Engineer: The target is a ubiquitin-like domain-containing protein from Paenibacillaceae: MIFLYVYEQGNPPALCLPVNPEDKWAEFKQVIGGLYKLNADEAKMTYFDEPFTPQDDRTLAELGIKHKGLLKIVG

The starting nanobody, numbered sequentially like the target, is: QVQLVESGGGSVQAGGSLRLSCAASGYTYGIYVMAWFRQAPGKGDERVAVIEIASGITNYADSVKGRFTISQDNAKNTVYLQMNSLKPEDTALYYCASLSRTGNGPLKFNWGQGTQVTVSS

The two are predicted to dock like this:
Amino acid sequence: MIFLYVYEQGNPPALCLPVNPEDKWAEFKQVIGGLYKLNADEAKMTYFDEPFTPQDDRTLAELGIKHKGLLKIVG
Amino acid sequence: QVQLVESGGGSVQAGGSLRLSCAASGYTYGIYVMAWFRQAPGKGDERVAVIEIASGITNYADSVKGRFTISQDNAKNTVYLQMNSLKPEDTALYYCASLSRTGNGPLKFNWGQGTQVTVSS
Repeated sequence: MIFLYVYEQGNPPALCLPVNPEDKWAEFKQVIGGLYKLNADEAKMTYFDEPFTPQDDRTLAELGIKHKGLLKIVG
Repeated sequence: QVQLVESGGGSVQAGGSLRLSCAASGYTYGIYVMAWFRQAPGKGDERVAVIEIASGITNYADSVKGRFTISQDNAKNTVYLQMNSLKPEDTALYYCASLSRTGNGPLKFNWGQGTQVTVSS
């Protein structure tokens, strides 16, 4: 279990979410879509301000997400 | 399966107050975030208030800052939205949402059915 900060550009503050590094993106993206009322497949994201291009079949760990990471929704 | 039940909606004159409740039931192994959203006619959904359960950290939409307060009663698995100084623009269907986990399963986002708030001038 790790903490991931999720932030929507222009909508502070970030939310601190407890996530399992072994969770798949396919499952986690539904949380993003519900929480921010957006289509997670079309959203543009960064991780620590670098472009983040997830794949549904990858785990959060395989995507490089770590404890206290910062995932931003930028478009 | 977590179920969310809103209550406390109704009609009130501008300047009035209402208190909404959202009770969570079912498997509540870990509720991490509770939020209130609203949908007004002709507008998209707006996240009105959010609370991180463990930390107590809250956030509000600019449109309700200073007038609305989200709070929690963890003994009852319930969050509240205290709405003061209501305006006709606050008229909307208000619904709560939770972010929770059951056991070692995936994090899930759940919605309630909503409660109507109508503010007349």

Analyst: Every structure and binding outcome here comes from computation, not from measurement.

Engineer: The first variant is Y32F/E52M. In CDR1, Y32 rests on target P18. In CDR2, E52 touches target L15 and C16 and hydrogen-bonds to the C16 backbone. What happens?

Analyst: Predicted binding is about the same, so the start remains the running best. F32 keeps P18, and M52 keeps the packing without the hydrogen bond. Neither that bond nor the tyrosine hydroxyl seems essential here.

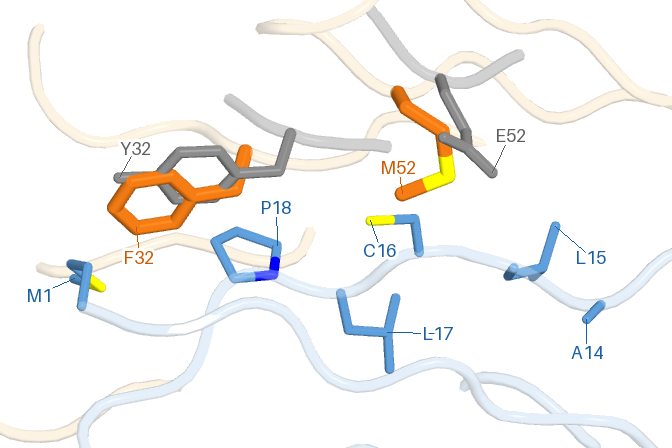
Y32F/E52M near target L15, C16 and P18, with old side chains gray, new ones orange and target residues blue. Here and below, any dashes link polar atoms that lie close in one sampled model; the text counts only contacts that most of the models share.

Engineer: What about R101K/G103E in CDR3? R101 touches target M1, hydrogen-bonds to the P18 backbone and forms a salt bridge with D23. G103 has no steady contact.

Analyst: This is predicted to bind far more tightly and becomes the running best. K101 loses the salt bridge but lies against target M1, P18 and V19 and hydrogen-bonds to N20, which E103 only grazes. Binder G105 gains a backbone hydrogen bond to N20 too. The loop may seat better, though neither swap can be credited alone.

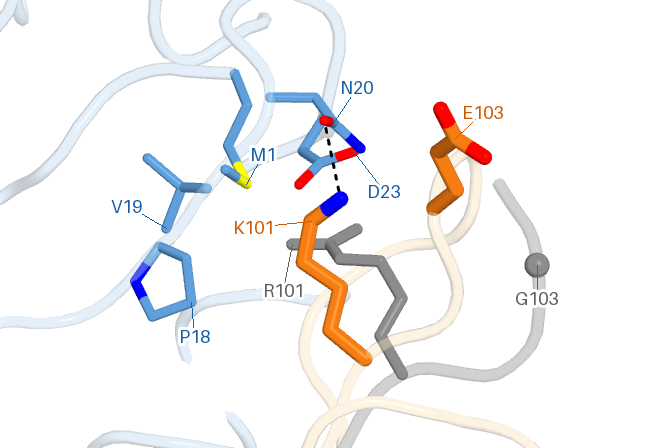
R101K/G103E beside target M1, P18, V19, N20 and D23.

Engineer: And F109K? This CDR3 phenylalanine covers G34 and L35 on the target's helix.

Analyst: It is predicted to bind far more weakly, with no reliable pose. Burying a charge against that nonpolar patch is probably costly.

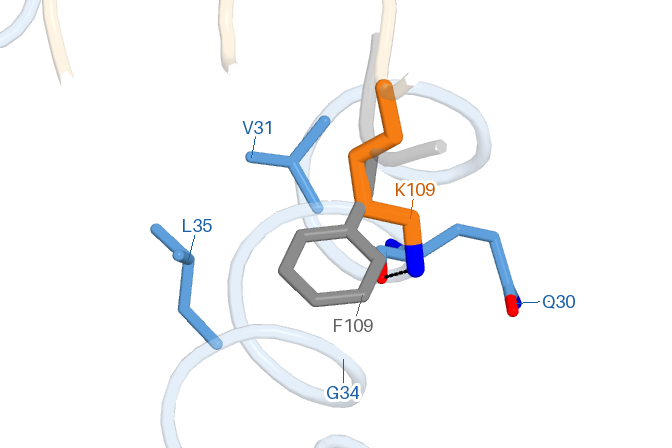
F109K with target V31, G34 and L35.

Engineer: How does Y32E fare, replacing the ring on target P18?

Analyst: The prediction is much weaker binding, without a dependable pose. Aromatic rings stack well on proline, and a carboxylate is likely a poor substitute.

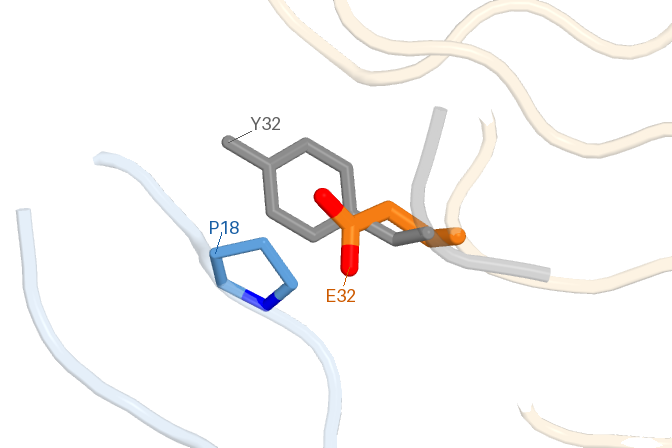
Y32E next to target P18.

Engineer: Take L99F/P106G in CDR3. L99 contacts target L17, V31 and L35, while P106 leans on E27.

Analyst: The pair is predicted to bind far more weakly, and no trustworthy pose emerges. Phenylalanine may crowd the hydrophobic patch, or glycine may loosen the loop.

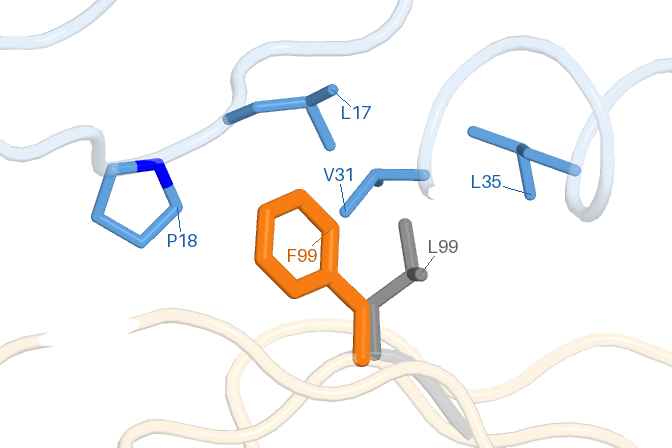
L99F among target L17, P18, V31 and L35.

Engineer: What of V33Y/K101R? V33 in CDR1 brushes target L17, and K101 engages M1, P18, V19 and N20.

Analyst: It is predicted to bind much more weakly. Y33 reaches target L15 and L17 and hydrogen-bonds to the C16 backbone, but R101 only skims the lysine's partners. Binder E52 and N59 lose backbone bonds to the target, and I57 leaves target P13. The tyrosine could be displacing CDR2, or arginine could fit less well.

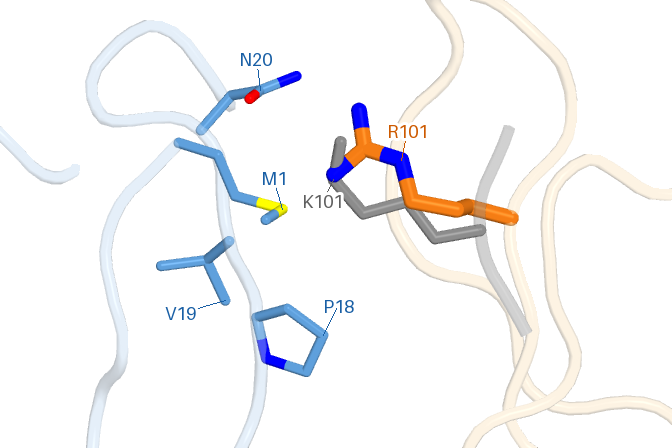
K101R beside target M1, P18, V19 and N20.

Engineer: Consider E52S/F109V. E52 packs against target C16 and bonds to its backbone, and F109 covers G34 and L35.

Analyst: Predicted binding falls sharply. S52 hardly reaches C16, and V109 touches V31 and L35 but not G34. Binder I57 and L99 also lose contact with target P13 and L35, respectively. Either new side chain may be too short.

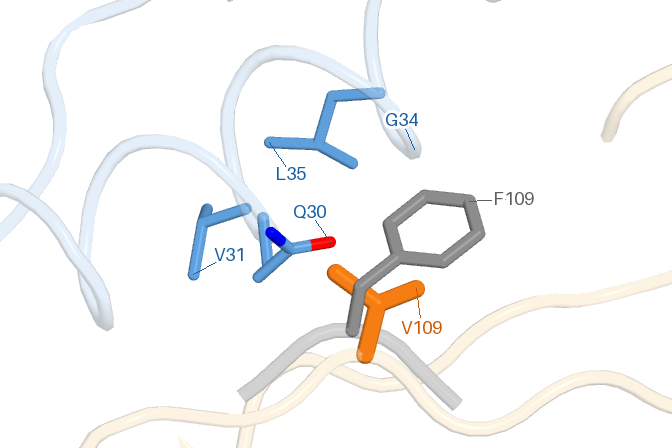
F109V with target V31, G34 and L35.

Engineer: And P106D/L107F in CDR3? P106 meets target E27, and L107 sits against L17, P18 and V31.

Analyst: This variant is predicted to bind far more weakly and has no reliable pose. Aspartate may repel target E27 and D23, while phenylalanine may overfill the leucine's space.

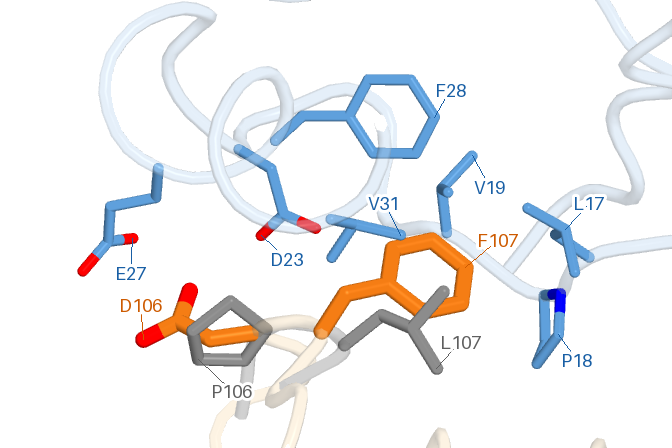
P106D/L107F laid onto the earlier pose, near target L17, P18, D23, E27 and V31.

Engineer: How about Y32Q/N59R? Y32 rests on target P18. N59 in CDR2 hydrogen-bonds to N11 and the P12 backbone and touches P12 and P13.

Analyst: Much weaker binding is predicted, with the pose uncertain. Glutamine removes the ring, as glutamate does, and arginine may be too long for the asparagine's close bonds. Their effects can't be separated.

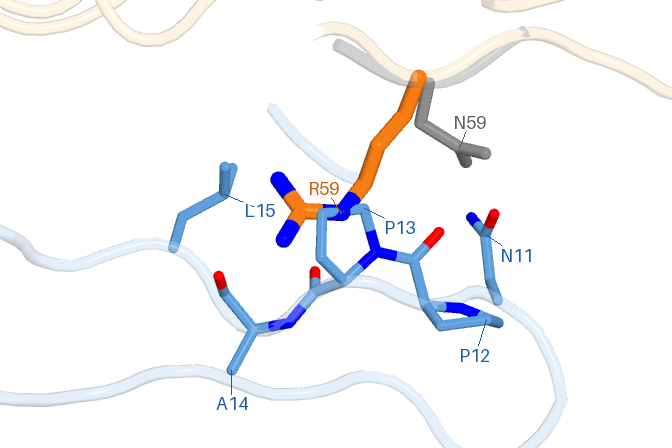
N59R laid onto the earlier pose, by target N11, P12 and P13.

Engineer: What does E52I do, where glutamate packs against and hydrogen-bonds to target C16?

Analyst: It is predicted to bind far more weakly, with no settled pose. Methionine is tolerated without that bond in the earlier pair, so isoleucine's branched shape may be the trouble beside this strand.

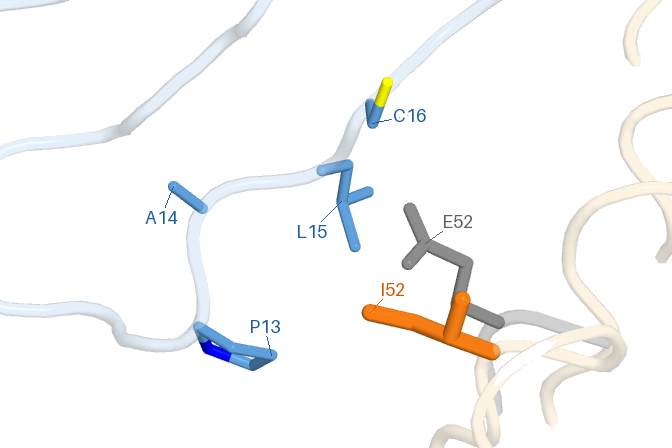
E52I alongside target L15 and C16.

Engineer: Now Y29S/S100T, in CDR1 and CDR3. Neither old residue steadily touches the target.

Analyst: The variant is predicted to bind more tightly and becomes the running best. Neither new residue makes steady contact either, so contacts don't explain the gain. An effect on loop shape is possible.

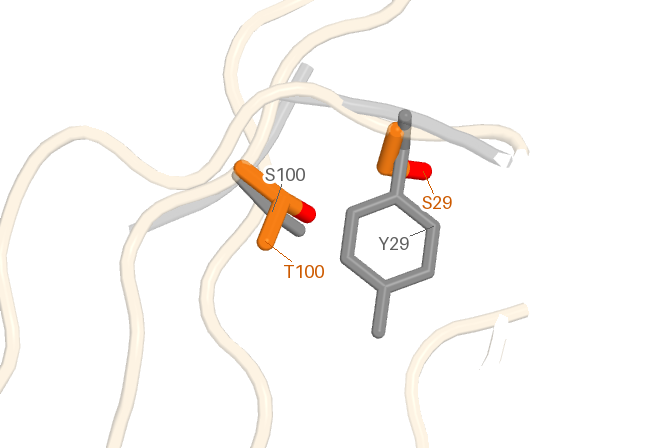
Y29S/S100T, with no target residue close enough to draw.

Engineer: What about N104D/G105P in CDR3? N104 grazes target N20, and the G105 backbone hydrogen-bonds to it.

Analyst: It is predicted to bind much more weakly, and its placement is unreliable. Proline may distort the turn, or aspartate may be repelled by target D23 and E27.

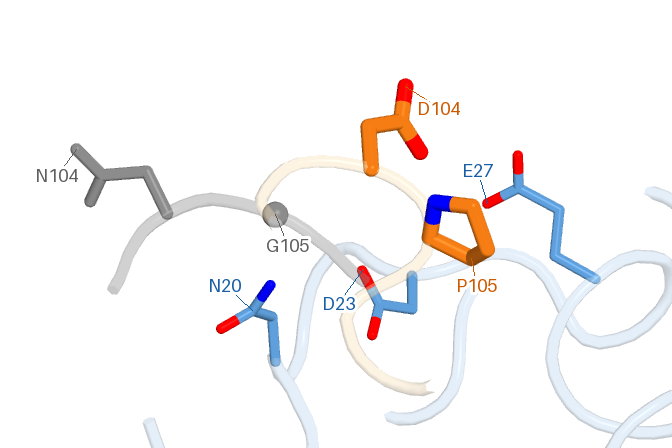
N104D/G105P laid onto the earlier pose, near target N20, D23 and E27.

Engineer: And K101Y/L107R? K101 touches target M1, P18 and V19 and bonds to N20. L107 contacts L17, P18 and V31.

Analyst: Far weaker binding is expected, with no credible pose. Arginine brings charge to a hydrophobic patch, and tyrosine may be too bulky for the lysine's path. Either could be responsible.

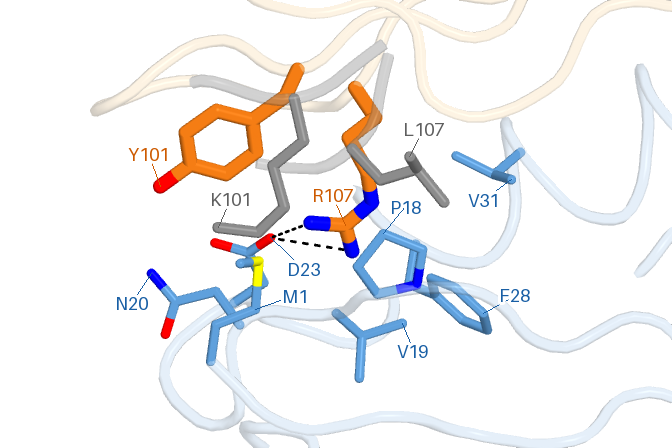
K101Y/L107R amid target M1, P18, V19, N20 and V31.

Engineer: Take N59L/G105R. N59 hydrogen-bonds to target N11 and P12 and touches P13, while the G105 backbone bonds to N20.

Analyst: These swaps together are predicted to bind far more weakly. L59 lies against P13 and L15 without hydrogen bonds, and R105 scarcely meets N20. New packing by binder V50 and P106 doesn't compensate. The loss of asparagine's bonds or the bulk of arginine may be the cause.

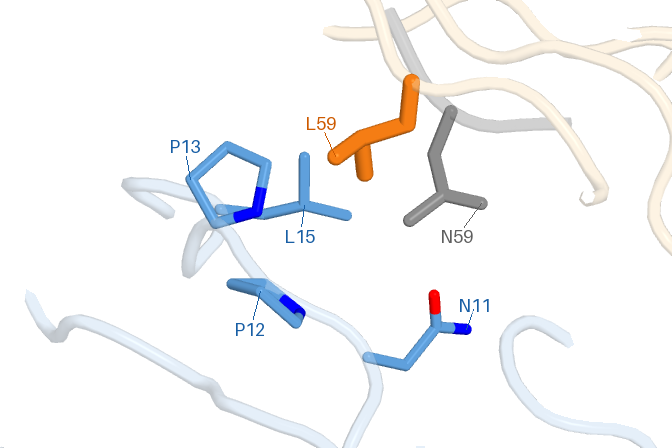
N59L beside target N11, P12, P13 and L15.

Engineer: How does F109M fare, at the ring covering target G34 and L35?

Analyst: It is predicted to bind more tightly and is the new running best. M109 keeps those contacts, and binder framework residue F37 gains packing against target L35. Methionine is long, flexible and uncharged, so it may fit the helix better and leave room for F37.

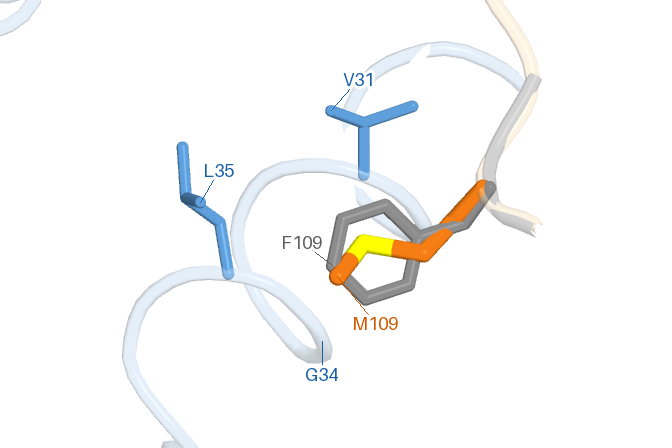
F109M with target V31, G34 and L35.

Engineer: And E103T/G105A? E103 grazes target N20, and G105 makes its backbone bond there.

Analyst: Predicted binding is essentially unchanged, so the running best stays. Both new residues only brush N20, while binder P106 gains contact with target D23, and M109 with V31. Apparently neither the glutamate nor the glycine's bond is indispensable.

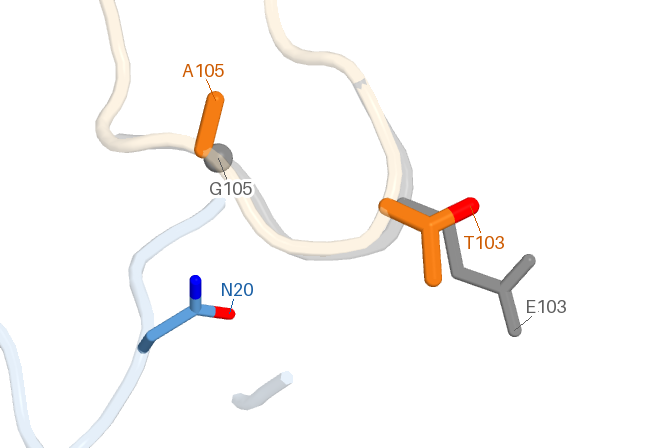
E103T/G105A near target N20.

Engineer: Which design comes out best overall?

Analyst: The one carrying Y29S/S100T/R101K/G103E/F109M. It is predicted to bind far more tightly than the start, with a confidently modelled interface: QVQLVESGGGSVQAGGSLRLSCAASGYTSGIYVMAWFRQAPGKGDERVAVIEIASGITNYADSVKGRFTISQDNAKNTVYLQMNSLKPEDTALYYCASLTKTENGPLKMNWGQGTQVTVSS

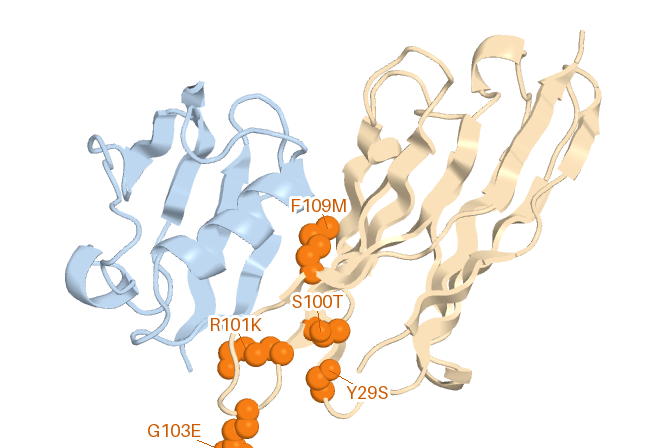
The final complex, with the target pale blue, the binder pale orange and side chains that differ from the start as orange spheres.

Engineer: So what does this target want from a binder?

Analyst: The predictions favor nonpolar cover for target L17, P18, V31, G34 and L35. That means an aromatic ring at binder position 32, leucines at 99 and 107, and methionine at 109. Binder F37 and W111 extend the cover, and D45 forms a salt bridge with target K37, though no variant tests those positions.

Around that core, they favor lysine at binder 101 reaching target N20, a long unbranched side chain at 52 beside C16, asparagine at 59 bonding to N11 and P12, and a small residue at 105.

They disfavor glutamate at binder 32, lysine at 109 and isoleucine at 52. Bulkier residues at 33, 99 or 107 and acids at 104 or 106 also look risky, but that evidence comes only from paired swaps.